# Antibody variants against the transcriptional regulator MntR

The target was the transcriptional regulator MntR from Alphaproteobacteria: MTEQNIPPAETSPSEQAGRFARAREKQSMAILEDYVEMIGDLIALHGEARVADIAERMGVAHPTATKAVARLKREGLATSRPYRGVFLTEQGEELANWVRARHRTVVDLLVAVGVPRDTAEADAEGIEHHVSRRTLNAFEAFLAGE

The starting antibody Fv, with heavy and light chains each numbered sequentially, was: VH: QVQLVQSGAEVKKPGSSVKVSCKASGGSIRFLLISWVRQAPGQGLEWMGWIFPFLGDTNYAQKFQGRVIITADESSNTAYMELNSLKSEDTAVYYCAKYGFITSPSGIVTHTGAFGIWGQGTMVTVSS VL: DIVLTQTPLSLPVSLGDQASISCRSSQSLLHSDGNTYLHWYLQKPGQSPKLLIYKVSNRFSGVPDRFSGSGSGTDFTLKISRVEAEDLGVYFCSQAYFFHPVTFGAGTKLELK

Computed backbone of the complex, before any changes:
Amino acid sequence: MTEQNIPPAETSPSEQAGRFARAREKQSMAILEDYVEMIGDLIALHGEARVADIAERMGVAHPTATKAVARLKREGLATSRPYRGVFLTEQGEELANWVRARHRTVVDLLVAVGVPRDTAEADAEGIEHHVSRRTLNAFEAFLAGE
Amino acid sequence: QVQLVQSGAEVKKPGSSVKVSCKASGGSIRFLLISWVRQAPGQGLEWMGWIFPFLGDTNYAQKFQGRVIITADESSNTAYMELNSLKSEDTAVYYCAKYGFITSPSGIVTHTGAFGIWGQGTMVTVSS
Amino acid sequence: DIVLTQTPLSLPVSLGDQASISCRSSQSLLHSDGNTYLHWYLQKPGQSPKLLIYKVSNRFSGVPDRFSGSGSGTDFTLKISRVEAEDLGVYFCSQAYFFHPVTFGAGTKLELK
């Protein structure tokens, strides 16, 4: 039986550029989400979020964390003062809480299908930014007893 | 302090659509989690859906899935709820409401986990 | 979907009475962050709902201390220690948690005898 040779689908240059632009934006937003969540966690645990601690927890160089914090400030998600560290704005706190809720849903789903919690926590960090609203809704429905 | 002001009352025929606006002031709509809630005359409150414009994310109640479209326009700082294929049972007051954080007049920021700020409501009447 | 059942649906009172309204949830409203996301609203005739109590027992800004909320898991209560004329209206319990679907109880009308 001969396999049919199917040529690649032709995509216009503008359509392909649009797909890459959307992917870059999603990755950029995921980075914002991670920093906002980390800052919120550090404030809850230690009463403060210093750039050095953010960099250490995120696994990045100090200048990388500094640039990320500067971006959060431009977006209106964070503020800072000399010697006091980084703080979330009302908008930043809202985003942090939303991201935290999403993280818990993904972890709980992974545990429900048999993944040990430590593994589920790590895997959730890697996949949670790519989970669509429809998928999260399905996770929630499954967790509520289907 | 965030405030939500809605568009005026509308009278619609069955089978048509309505689009109610909710203009935010005192904060950017981009970072507001906005829900739409309706109330038929003499009835209780019914959640329709929400939008979080920053993430481009929406969620709809199962009852309205396929008939409701919730959007936001950052340039006008306005959220919209569009309900299609109207029936007489859709006669109701439609509210927008902000979820989450609220700042008191004294400057205290609180995450309520609830709807602390509501629009004034928009009466939509569906009749032939 | 989470169902909230309020009792009673109508609560006739005299001014100065103590009033108690019950809300029962079809499932626990405790979330993994340790908070329970059950809220109470008051709607006066011709007005939008107004938040009274959030997360079971926290009074919203400007709410008098005669209002108190209690409960856990699936069973919740709103109490008014001394009913005043401005307290008349319809009370709704609600559950709301971030991106989850929101639900409301059917309402309890607090009205004069």

All structures and binding outcomes here were estimated by computation, and none was measured.

1. The first round combined heavy Y99H, light Y97D and light F99D, and the predicted verdict was strongly destabilizing for binding. Light F99 had nestled among target W98, A101, R102, R133 and E140, while light Y97 had rested on target A101 and hydrogen-bonded to R104. Heavy Y99 had only grazed target E94. The variant could not be placed reliably, but trading aromatic rings for short, charged aspartates plausibly removed much of that packing. The starting design remained the baseline.

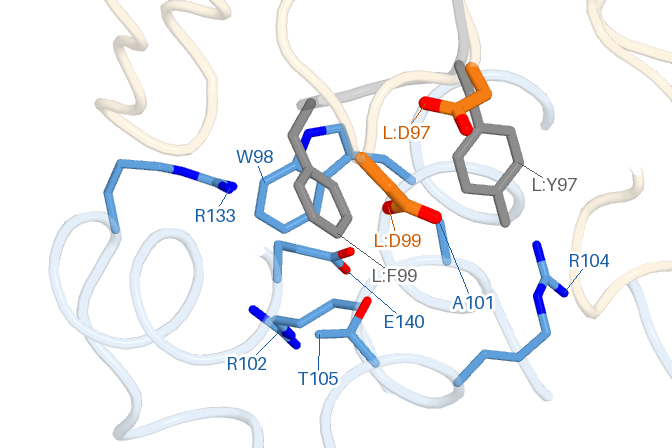
Light F99D and Y97D, laid onto the earlier design's pose near target W98, A101 and R104, with old side chains gray, new ones orange and target residues blue. Each close-up shows one of several predicted models, with close polar atoms joined by dashes; some don't hold up in repeat predictions, and the text doesn't count them.

2. Now, when it came to light F98R, predicted binding stayed about where it was. The phenylalanine had lain against target N97, W98 and A101, and the arginine kept only A101. The light chain also lost its contacts with target R104, while heavy F52 picked up target E94 and heavy V109 reached target E90 and E93. Gains and losses may have cancelled, and the swap was not kept.

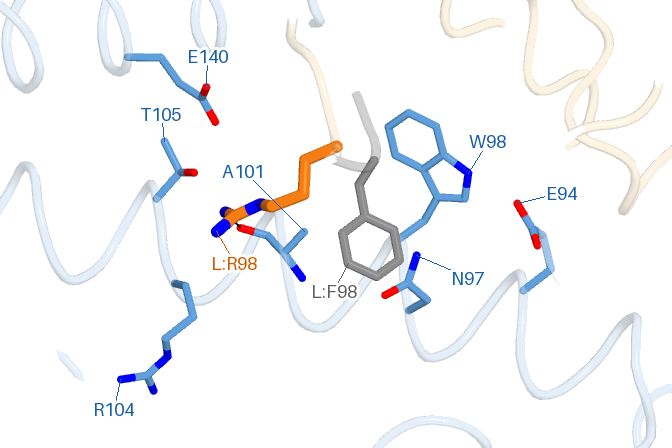
Light F98R beside target N97, W98 and A101.

3. The expected effect of heavy I102H was binding neither stronger nor weaker. Both side chains merely brushed target E90, which suggested that this position contributed little. The hydrogen bond from light Y97 to target R104 disappeared at no evident cost, and the baseline stood.

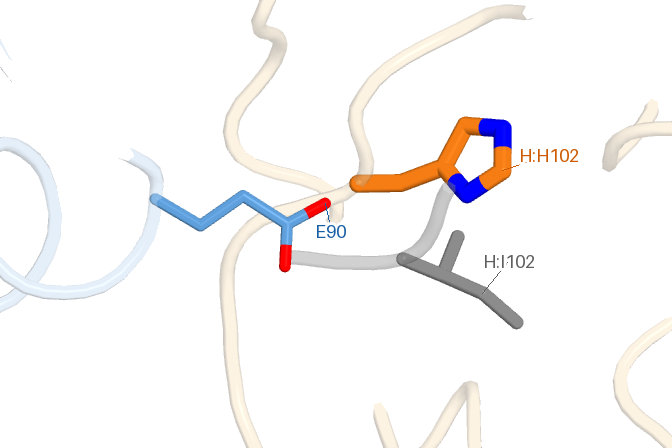
Heavy I102H near target E90.

4. One would have expected the variant with heavy L33W, heavy V109Y and light S32Q to bind far more weakly than the baseline. Heavy L33 had sat against target W98, whereas heavy V109 and light S32 had only skimmed target E90 and R104, respectively. No dependable model of the complex emerged. A bulky tryptophan might have crowded target W98, but all three side chains grew, so none could be singled out.

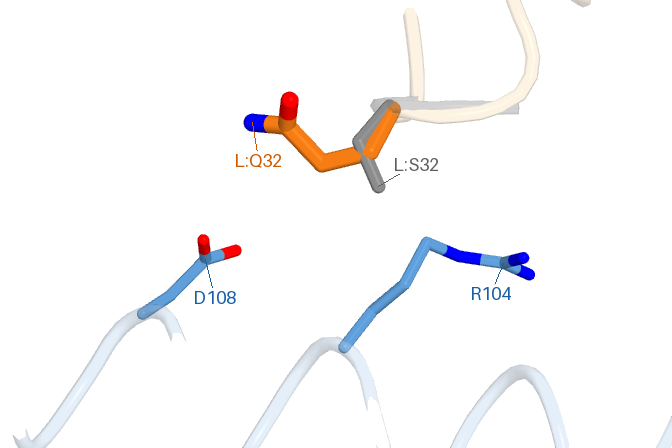
Light S32Q, laid onto the earlier design's pose, near target R104 and D108.

5. With heavy F52W, heavy T103N and light D33E, engagement with the target was predicted to fade. Heavy F52 had packed against target L95 and W98, heavy T103 had hydrogen-bonded to target E90, and light D33 had formed a salt bridge with target R104. Each swap kept the general chemistry but changed the reach, which may have spoiled the fit. The new arrangement was too uncertain to tell.

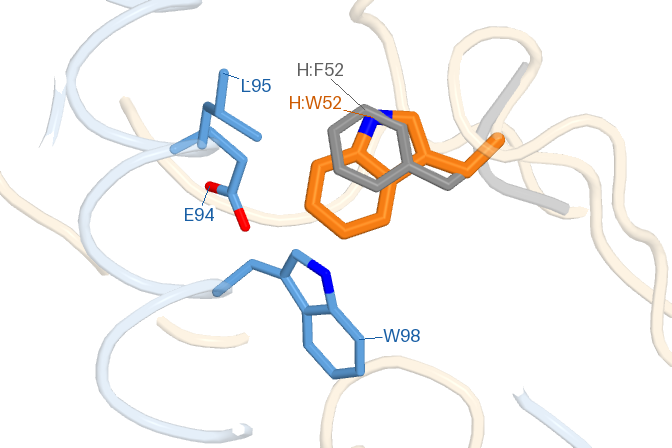
Heavy F52W with target E94, L95 and W98.

6. For heavy T58A, light D33S and light F99E together, the computed verdict was a large loss of binding. Serine lacked the charge that had paired light D33 with target R104, and glutamate replaced the ring that had lain by target W98 and A101. Heavy T58 had hardly reached target R133. As in round 1, an acid at light 99 was a reasonable suspect, though the accompanying swaps and an unreliable pose left that open.

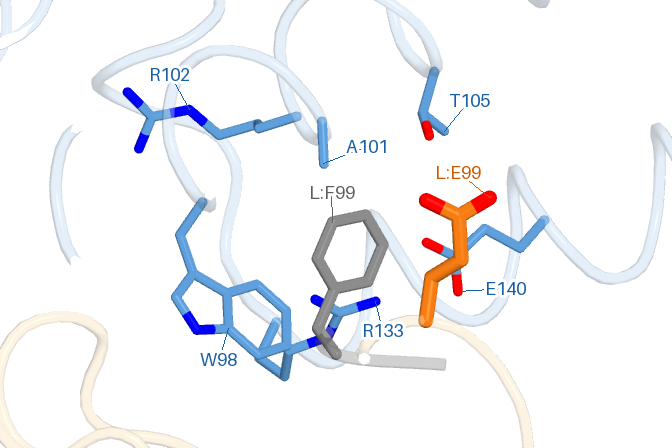
Light F99E among target W98, A101, R102, R133 and E140.

7. When it came to heavy F54E, modelled binding got worse. This CDR-H2 phenylalanine had covered target M29 and L95, both nonpolar helix residues. The glutamate's contacts could not be established, but the swap came alone, so the loss belonged to it. Presumably a carboxylate, costly to strip of water, suited that greasy patch poorly. The starting design was still the baseline.

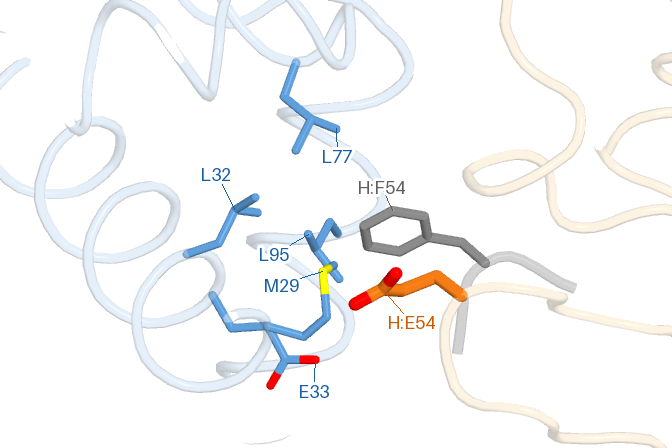
Heavy F54E near target M29, E33 and L95.

8. The effect of light F98Y was that predicted binding got much stronger. In CDR-L3, the phenylalanine had touched target N97, W98 and A101. The tyrosine kept N97 and A101 and added a hydrogen bond to N97. In CDR-H3, heavy V109 settled against target E90, and heavy H111 met target E94 with packing and a hydrogen bond. The links from heavy T103 to target E90 and from light D33 to target R104 were lost. Since arginine here had been neutral, the benefit seemed to come from a ring bearing a hydroxyl, along with these wider adjustments. This variant became the baseline.

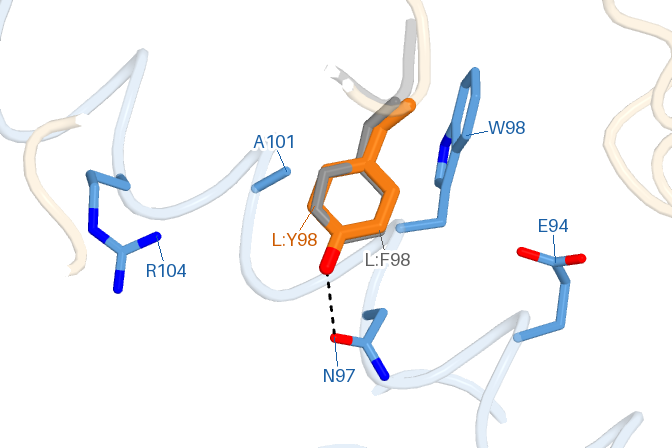
Light F98Y beside target N97, W98 and A101.

9. One would have expected heavy L32T, heavy L55Y and light F99Y together to give tighter binding than that baseline. Heavy L55 had touched only target W98, whereas the tyrosine spanned M29, E33, L95 and W98 and hydrogen-bonded to E33. Light Y99 gave up target R102, R133 and E140, kept W98 and A101, and gained N97 and a hydrogen bond to the W98 backbone. Heavy 32 stayed at the fringe of target Q91. Nearby, the heavy F31 backbone bonded to target Q91, and heavy D57 lost its salt bridge to target R133. The tyrosines looked the likeliest contributors, although neither was tested alone. All three swaps joined the baseline.

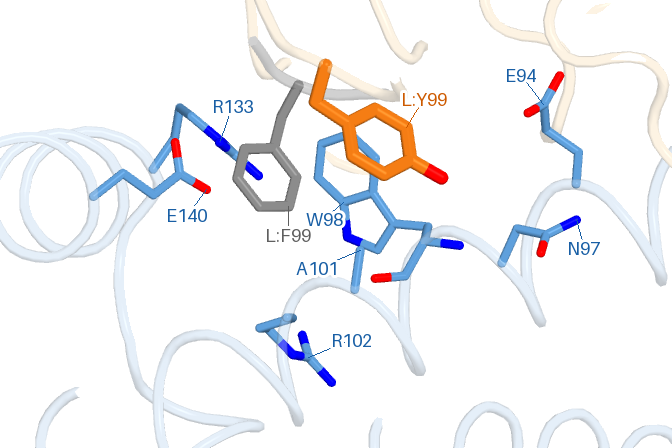
Light F99Y with target N97, W98, A101 and R133.

10. With heavy L33R, D57W and F101R, modelled engagement with the target fell sharply. Yet heavy R33 now leaned on target W98, and heavy W57 added target S132 and L136 to the aspartate's W98 and R133. Heavy R101 kept the ring's neighbours, target E90, E93 and E94, and formed salt bridges with E93 and E94. Heavy F52 did lose target L95, and heavy H111 its hydrogen bond to target E94, but the contacts did not explain so large a drop. Burying new charges may have cost more than it returned.

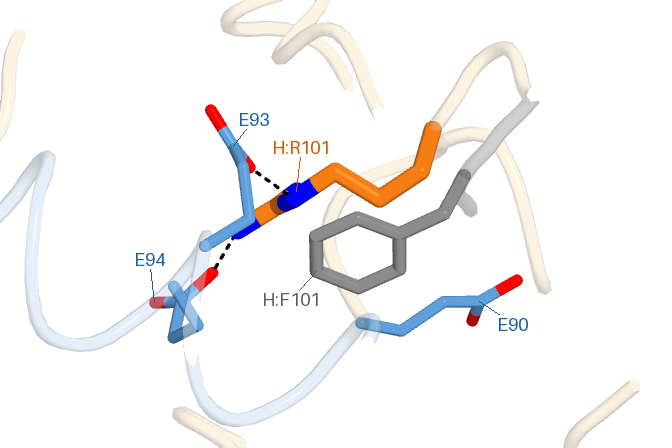
Heavy F101R near target E90, E93 and E94.

11. The swap in this round was heavy V109T, and the predicted verdict was neutral for binding. The valine had contacted target T89, E90 and E93, while the similarly shaped but more polar threonine kept only E90. Heavy D57 also slipped off target W98. Those contacts apparently mattered little, and the baseline kept its valine.

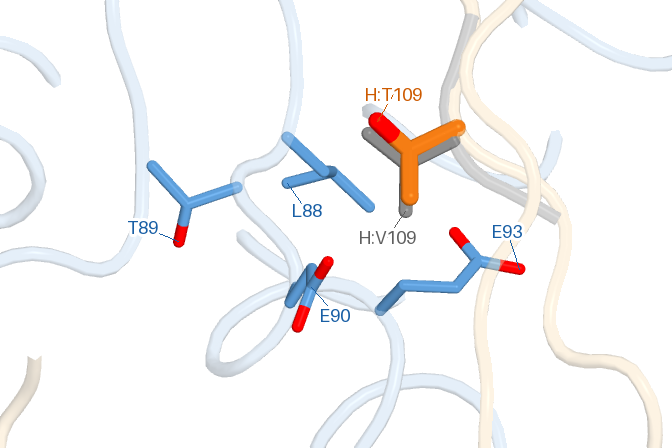
Heavy V109T beside target T89, E90 and E93.

12. Now, when it came to heavy F31M, F101R and G107Y, computed binding got far worse. Heavy M31 retained target L77, Q91 and L95 but lost the backbone hydrogen bond to Q91. Heavy R101 exchanged packing across target E90, E93 and E94 for a salt bridge to E90. Heavy G107 had grazed target R81 and F87, and the tyrosine found no lasting partner. The antibody shifted as well, breaking the links from heavy K98 to target E90 and from heavy S106 to target R81. Heavy F101R had now featured in two large losses, though never alone.

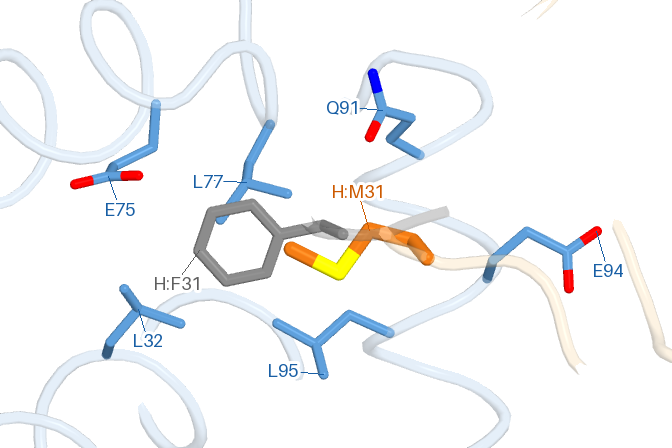
Heavy F31M among target L77, Q91 and L95.

13. The predicted effect of heavy F54Y was no real change in binding. Either ring rested on target M29, and light Y97 regained its hydrogen bond to target R104 without clear benefit. Together with round 7, this suggested that the position tolerated a hydroxyl provided the ring stayed. The swap was not carried forward.

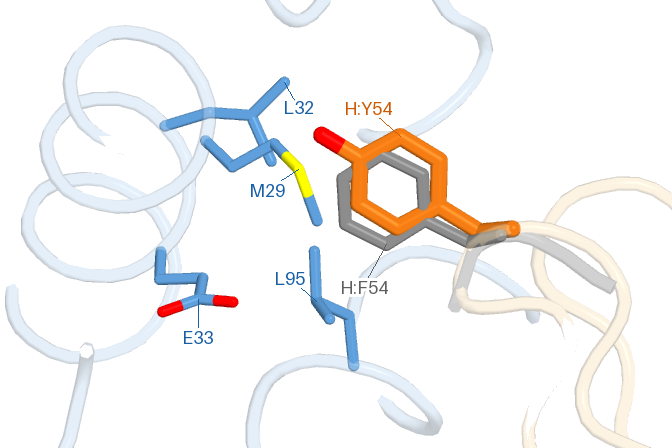
Heavy F54Y near target M29, E33 and L95.

14. One would have expected the variant with heavy R30L, S106M and I108L to bind more weakly than the baseline. Heavy R30 had formed a salt bridge with target E75, the heavy S106 backbone had hydrogen-bonded to target R81, and heavy I108 had fitted against target I43 and F87. Each replacement made only glancing contact. Light Y99 also moved its hydrogen bond from the target W98 backbone to E140. Any of these changes could have contributed.

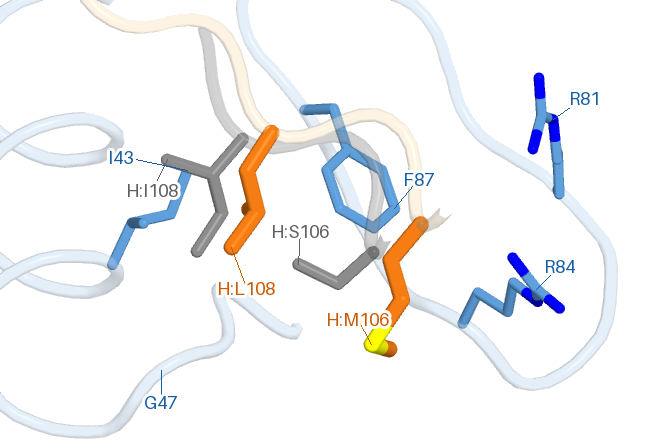
Heavy S106M and I108L with target I43, R81, R84 and F87.

The best design overall came from round 9 and carried heavy L32T, heavy L55Y, light F98Y and light F99Y. It was predicted to bind far better than the start, with a confidently modelled interface.

Its sequence was: VH: QVQLVQSGAEVKKPGSSVKVSCKASGGSIRFTLISWVRQAPGQGLEWMGWIFPFYGDTNYAQKFQGRVIITADESSNTAYMELNSLKSEDTAVYYCAKYGFITSPSGIVTHTGAFGIWGQGTMVTVSS VL: DIVLTQTPLSLPVSLGDQASISCRSSQSLLHSDGNTYLHWYLQKPGQSPKLLIYKVSNRFSGVPDRFSGSGSGTDFTLKISRVEAEDLGVYFCSQAYYYHPVTFGAGTKLELK

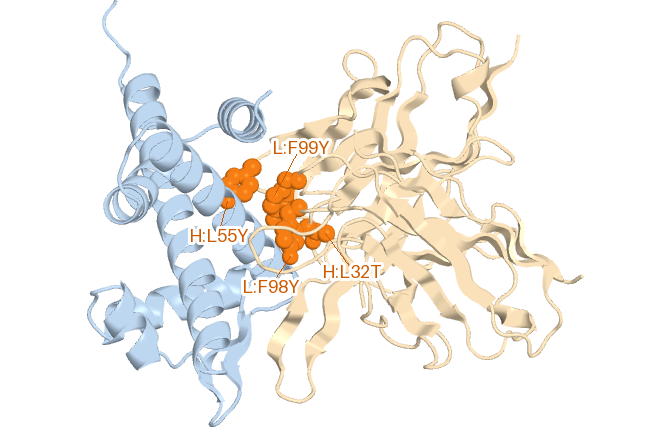
The whole final complex, with the target pale blue, the antibody pale orange and side chains that differ from the start as orange spheres.

So what did MntR want from a binder? The predictions favored aromatic side chains along the target helix running through E94, L95, N97, W98 and A101, especially where a ring could also offer a hydrogen bond. Tyrosine at light 98 had the clearest support, while tyrosines at heavy 55 and light 99 were supported as part of a group. Heavy F31, W50, F52 and F101 supplied further packing, and heavy 54 accepted phenylalanine or tyrosine against target M29. Around that core, the favored model paired heavy R30 with target E75, heavy K98 with target E90 and heavy H111 with target E94, and set heavy I108 against target I43 and F87.

The predictions disfavored glutamate at heavy 54. With less certainty, because the swaps came in groups, they also disfavored acids at light 99, larger residues at heavy 33 and arginine at heavy 101, even though that arginine found salt bridges on an acidic patch.